The target is a barstar (barnase inhibitor) domain-containing protein from Hymenobacter, possibly just one domain of it.

Target sequence: MALDVYWKNYQTASKLGSIEIDTPLENLLYDFGQQVGFPVDPYGSTRLYPTQWERLIVMADSSGFPTQQLRHIQAAIPADQPQGILILEGD

Starting antibody Fv, with heavy (HC) and light (LC) chains each numbered sequentially: VH: EVQLQESGPSLVKPSQTLSLTCSVTGDSITNDFWSWIRKFPGNKLEYMGYIGYDGGTGYHPSLKSRISITRDTSKNQHYLQLSSVTTEDTATYYCANLYLGYWGEGTLVTVSA VL: DIVLTQSPATLSVTPGDSVSLSCRASQSVDEFLHWYQQKSHESPRLLIKYATRLHSGIPSRFSGSGSGTDFTLSINSVETEDFGMYFCQQDRVGPYTFGGGTKLEIK

Modelled complex:
């Protein structure tokens, strides 16, 4: 099971990467949802601004969740484009 | 649940401006991209353009000189204006959020003398 | 603009048949191809997103496959409620475009 992460703005769309859905990720996303005030369902669809993705990385760091894949996804956000959103699609 | 509803006149004369309103409930229009799509007689769908979460717009090139999509975030509404209409602009007009799969009911606009 | 060509234009079937509808893009749209159903006098209904992902609330008899330029919507055991128009739509590159549609009708 994977959580796929896409980028979209009003010009283009691309796939940024994927994260394996496991209990640590479920717990991280639950805690993140509590902090930001809306649920983040790893098996559904969620939209995040880049700044919310940055907050997720900070939370992961603080809780000891490995951040390498989260940072890889952040680095894959296209440069020199209009602002966009990240779309998280789970299965 | 997100709901979208189009409103505006159903009959427009050639050379006038077609003006439609999309009213959105259940989500803020600053959270996503919101689109206008029209369906011609004969079931052909045309993506007309969108307005994004930051107010930025993108338009179909064939409409670029005649189309304007704007918004009023305090009313949670966005608007379509299509100038210099001809009978070829007769269509059912929809507002939509394509990612969430929500479409308005559509409104038929007939362009006739 | 990216042209999406759907075939066949009309598909006549009996309830219970399994069918496949084709959508071909004039250039790669990767996985950014989505499928809609539109019945008479109704708004379009999202069925499949990102080529293969079943949208929430859509029956499992619907499935999508393909990537790049060639895409297929499959309906396993067509039900009477499935008759209507089917459209593919791409949002890989603006302007977003729709295919010309396939009409699924009762034989």

All structures here are computed, so every effect on binding is a prediction, not a measurement.

## Variant 1

The binder bearing HC F33->W/LC D91->N/LC Y96->K is predicted to engage the target less tightly than the starting design does. The larger HC W33 gives up target Y10 and reaches Q83, G84 and I85. LC N91 and K96 form hydrogen bonds to the target backbone, but HC Y50 loses its own, to target Y10. Rearrangement around that tyrosine may outweigh the gains. The starting design remains the current lead.

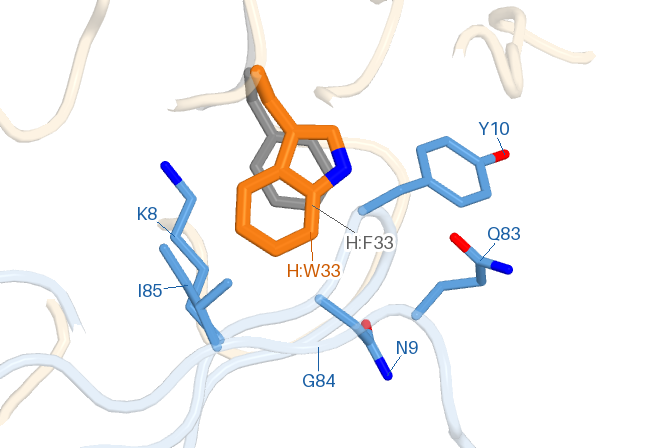
HC F33->W near target K8, N9, Y10 and I85, with the old side chain gray, the new one orange and target residues blue. Throughout, dashed lines are the polar contacts of just the one model drawn; the description keeps to bonds found in a majority of the models.

## Variant 2

HC Y99->F likely favors complex formation. In CDR-H3, the tyrosine rests against target I87, whereas the phenylalanine lies among K8, Y10 and I85. Target K8 also gains contact with LC F32 and a hydrogen bond with LC Y50. Removing the hydroxyl plausibly lets the ring settle differently and the light chain close around the lysine. This variant becomes the current lead.

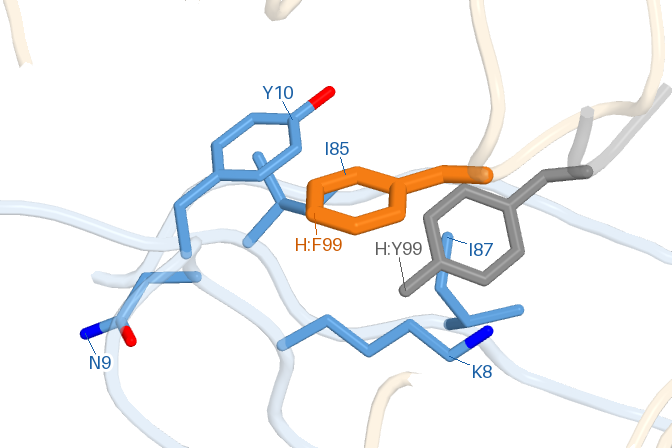
HC Y99->F with target K8, Y10, I85 and I87.

## Variant 3

The model suggests that HC G52->S/HC G56->E/HC F99->Y leaves affinity far lower than the current lead's. The CDR-H2 replacements offer little contact. The restored HC Y99 trades target Y10 for I87, and LC F32 and Y50 release target K8. This fits a preference for phenylalanine over tyrosine, though losing the flexible glycines may also contribute.

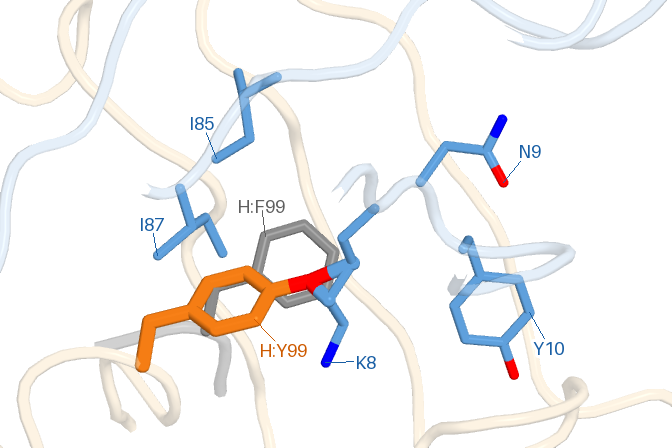
HC F99->Y with target K8, Y10, I85 and I87.

## Variant 4

The binder bearing HC Y53->F/LC E31->L/LC Y50->W is expected to engage the target much less tightly than the current lead does, and it cannot be placed reliably. In the lead, HC Y53, LC E31 and LC Y50 hydrogen-bond to target G84, Y6 and K8, respectively. Each replacement removes the polar group likely responsible, but their individual costs are unknown.

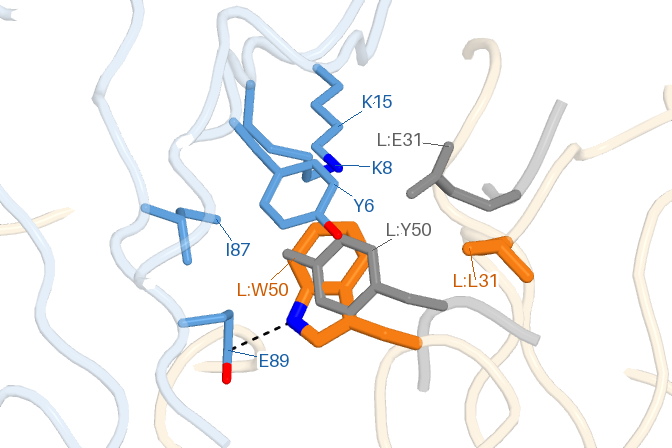
LC Y50->W/LC E31->L with target Y6, K8 and E89.

## Variant 5

HC F33->V/HC Y53->R/HC F99->E likely leaves complex formation about unaffected. The smaller HC V33 keeps target Y10 but loses Q83 and I85. HC R53 reproduces the tyrosine's contacts with target Y49, I85 and the G84 backbone. HC E99 forms a salt bridge with target K8, which may offset the lost aromatic packing. The current lead stays.

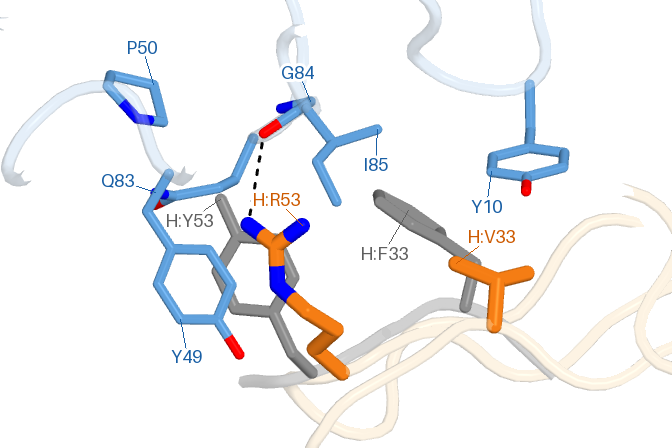
HC Y53->R/HC F33->V with target Y10, Y49, G84 and I85.

## Variant 6

The model suggests that HC D54->S/LC F32->Y/LC Y96->L lowers affinity sharply, leaving no dependable bound structure. In the current lead, HC D54 hydrogen-bonds to target Q83, LC F32 sits against Y6, K8, A13 and S14, and LC Y96 contacts N9 and Y10. An added hydroxyl could crowd the LC F32 site, while leucine cannot supply a side-chain hydrogen bond.

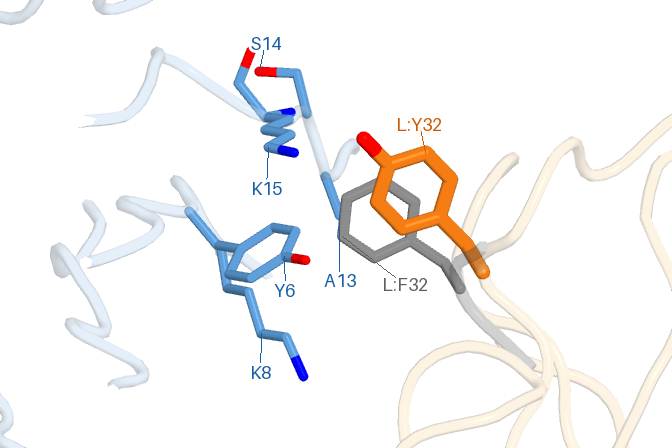
LC F32->Y, laid onto the earlier design's pose, with target Y6, K8, A13 and S14.

## Variant 7

The binder bearing HC F33->M/LC R53->N/LC G94->L is predicted to hold the target far more loosely than the current lead does, in an uncertain orientation. Neutral asparagine cannot keep the salt bridge from LC R53 to target D4. LC G94 pairs backbone to backbone with target Q11, where leucine may not fit. HC M33 also removes a ring from beside target Y10.

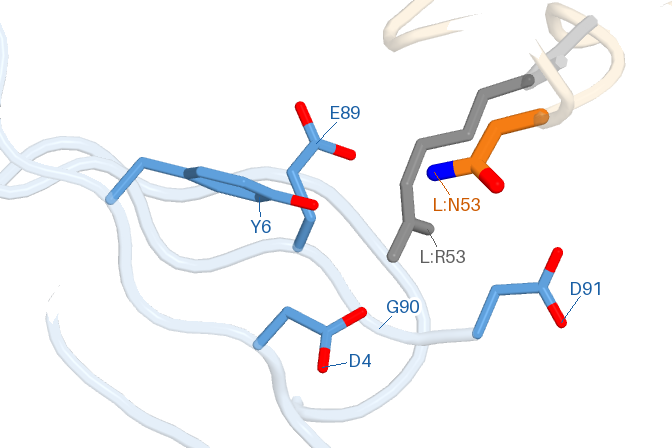
LC R53->N with target D4, E89 and D91.

## Variant 8

HC F99->D/LC E31->S/LC R92->Y likely disfavors complex formation strongly, and no convincing complex emerges. Charge alone is a weak explanation at HC 99, since variant 5 accommodates glutamate, but aspartate may be too short to reach target K8. The other replacements could disturb the hydrogen bonds from LC E31 to target Y6 and from LC R92 to A13.

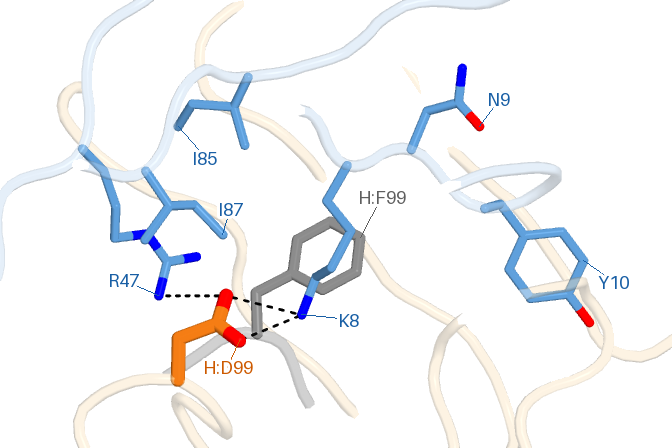
HC F99->D with target K8, Y10 and I85.

## Variant 9

The model suggests that HC F33->Y/HC Y53->I/LC R92->K leaves affinity higher than before. HC Y33 keeps target Y10, adds N9 and hydrogen-bonds to the Q83 backbone. HC I53 still covers target Y49 and I85 but loses the bond to G84, so nonpolar bulk seems sufficient here. LC K92 preserves the hydrogen bonds to target A13. The replacements cannot be credited separately, and all pass into the new current lead.

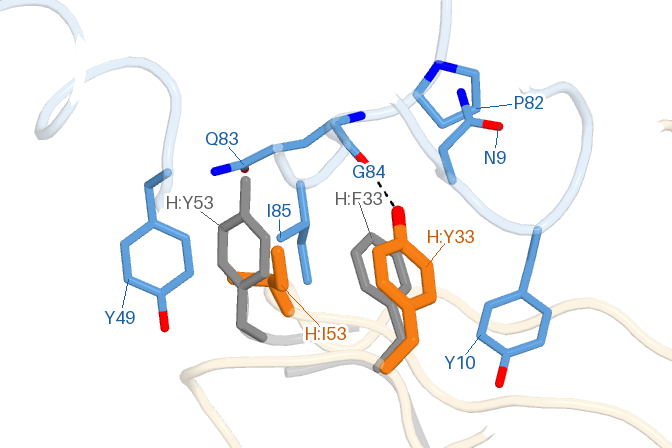
HC Y53->I/HC F33->Y with target N9, Y10, Y49, Q83 and I85.

## Variant 10

The binder bearing HC Y33->D/HC L100->V/LC R53->Y is expected to engage the target much less tightly than the current lead does. HC D33 abandons target N9, Y10 and Q83 for a salt bridge with R47, which loses its bridge to HC D27. HC V100 makes no lasting contact. LC Y53 hydrogen-bonds to target D4 but forfeits the salt bridges to D4 and D91, suggesting that this acidic patch prefers a positive charge.

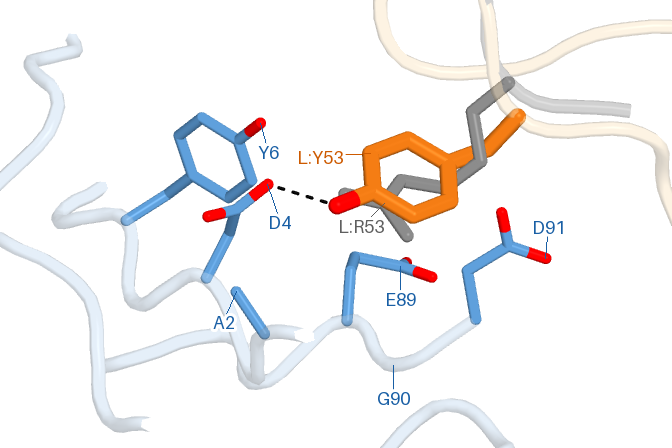
LC R53->Y with target D4, E89, G90 and D91.

## Variant 11

HC S35->Y/LC F32->Y/LC K49->H likely works strongly against complex formation, with no trustworthy placement on the target. HC S35 hydrogen-bonds to target Y10 in the current lead, where a bulky ring may clash. Histidine, shorter and mostly neutral, is a poor substitute for LC K49 in reaching target S45 and E89. LC Y32 again accompanies a large loss but is never tested alone.

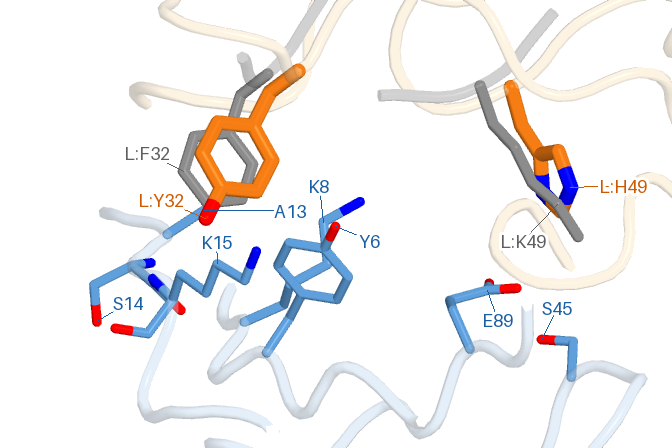
LC F32->Y/LC K49->H with target Y6, K8, S45 and E89.

## Variant 12

The model suggests that HC L98->Y/LC D91->G/LC K92->G leaves affinity far lower, and the binding mode is unresolved. Glycine removes the salt bridge that LC D91 makes with target K8 in the current lead. Adjacent glycines may also loosen CDR-L3 where it pairs with target A13. HC L98 only grazes target Y10, so its role is unclear.

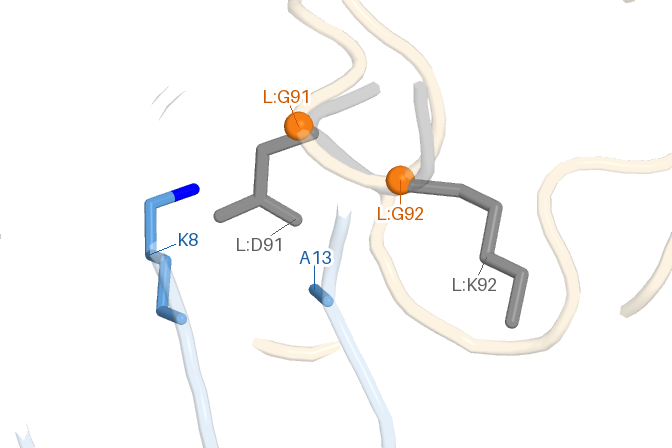
LC K92->G/LC D91->G with target K8 and A13.

## Variant 13

The binder bearing LC D91->T is predicted to engage the target far less tightly than the current lead does. Threonine loses the salt bridge to target K8 and merely brushes A13. Farther away, HC N31 releases target Y49. This lone replacement isolates the value of the aspartate, probably as a charge partner for K8, and agrees with the losses in variants carrying asparagine or glycine here.

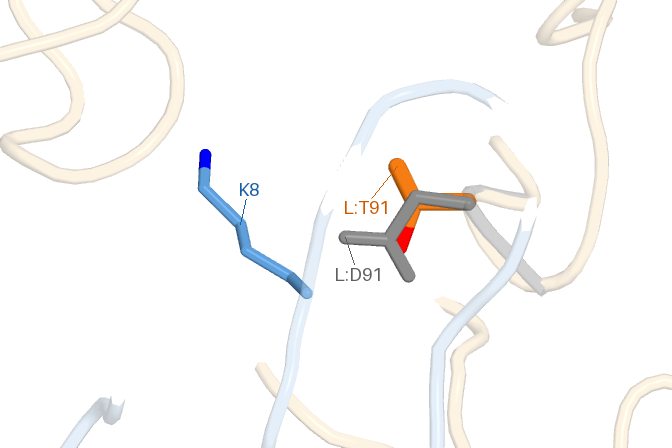
LC D91->T with target K8.

## Variant 14

HC D27->A/LC Y50->W/LC G94->R likely disfavors complex formation heavily, and the bound arrangement is uncertain. Alanine cannot keep the salt bridge from HC D27 to target R47. Tryptophan lacks the hydroxyl that LC Y50 offers target K8, and arginine may crowd the backbone pairing of LC G94 with Q11. Both light-chain positions also change in earlier losing variants, always in combination.

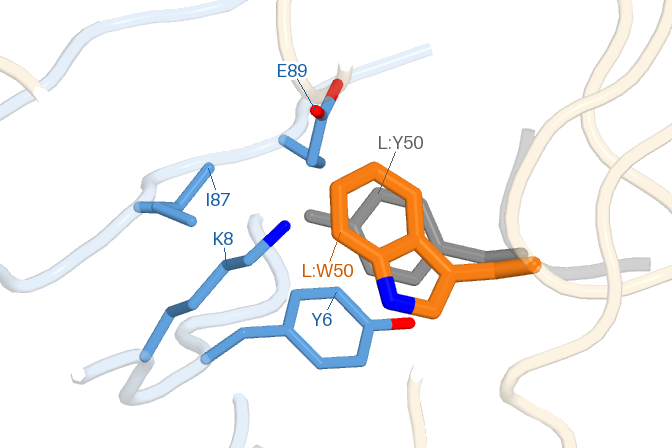
LC Y50->W with target Y6, K8 and E89.

## Variant 15

The model suggests that HC I29->V/HC L100->F/LC V93->I raises affinity above the current lead's. HC L100 only skims target R47 and I87, whereas phenylalanine spreads across S45, T46, R47 and I87. HC 29 remains out of contact, and LC 93 stays at the fringe of target Q11. The added ring is the likeliest source of the gain, though it is not isolated. All three replacements are kept.

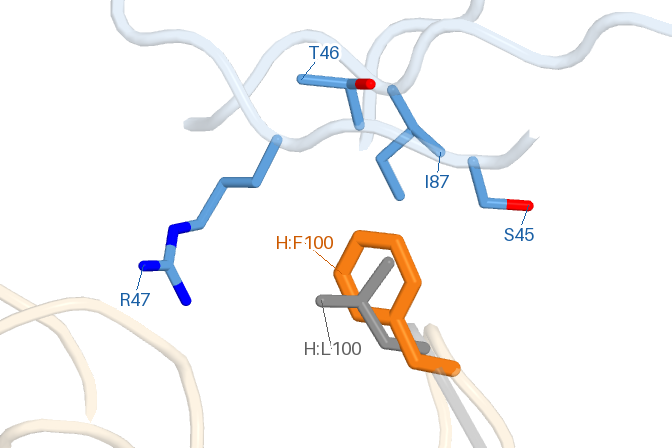
HC L100->F with target S45, T46, R47 and I87.

## What the target asks of a binder

Variant 15, which also carries the replacements of variants 2 and 9, is the best design overall. It has a confidently modeled interface and is predicted to bind far better than the starting design.

Final sequence: VH: EVQLQESGPSLVKPSQTLSLTCSVTGDSVTNDYWSWIRKFPGNKLEYMGYIGIDGGTGYHPSLKSRISITRDTSKNQHYLQLSSVTTEDTATYYCANLFFGYWGEGTLVTVSA VL: DIVLTQSPATLSVTPGDSVSLSCRASQSVDEFLHWYQQKSHESPRLLIKYATRLHSGIPSRFSGSGSGTDFTLSINSVETEDFGMYFCQQDKIGPYTFGGGTKLEIK

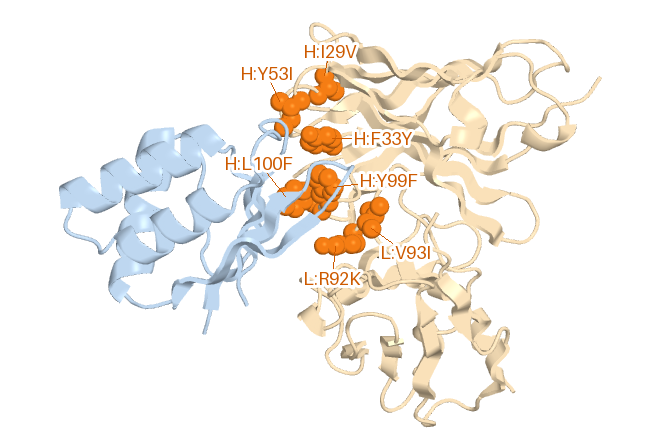
The whole final complex, with the target pale blue, the binder pale orange and side chains that differ from the start as orange spheres.

The predictions favor surrounding target K8 with an acid at LC 91 and rings at LC 32, LC 50 and HC 99. Single replacements support aspartate over threonine at LC 91 and phenylalanine over tyrosine at HC 99, although glutamate is tolerated there in one combination.

The remaining preferences rest on contacts and combined replacements. Phenylalanine at HC 100 covers the target surface from S45 to R47, tyrosine at HC 33 meets N9, and isoleucine at HC 53 suffices against Y49. HC Y47, HC Y50 and LC Y96 gather around target Y10, while LC E31 hydrogen-bonds to Y6. Charges are complementary: HC D27 and D32 face target R47, and LC K49 and R53 face the acidic patch of D4, E89 and D91. LC K92 and G94 pair with the target backbone at A13 and Q11.

The predictions argue against neutralizing these charge partners, enlarging LC F32, Y50 or G94, and replacing the CDR-L3 residues at LC 91 and 92 with glycine.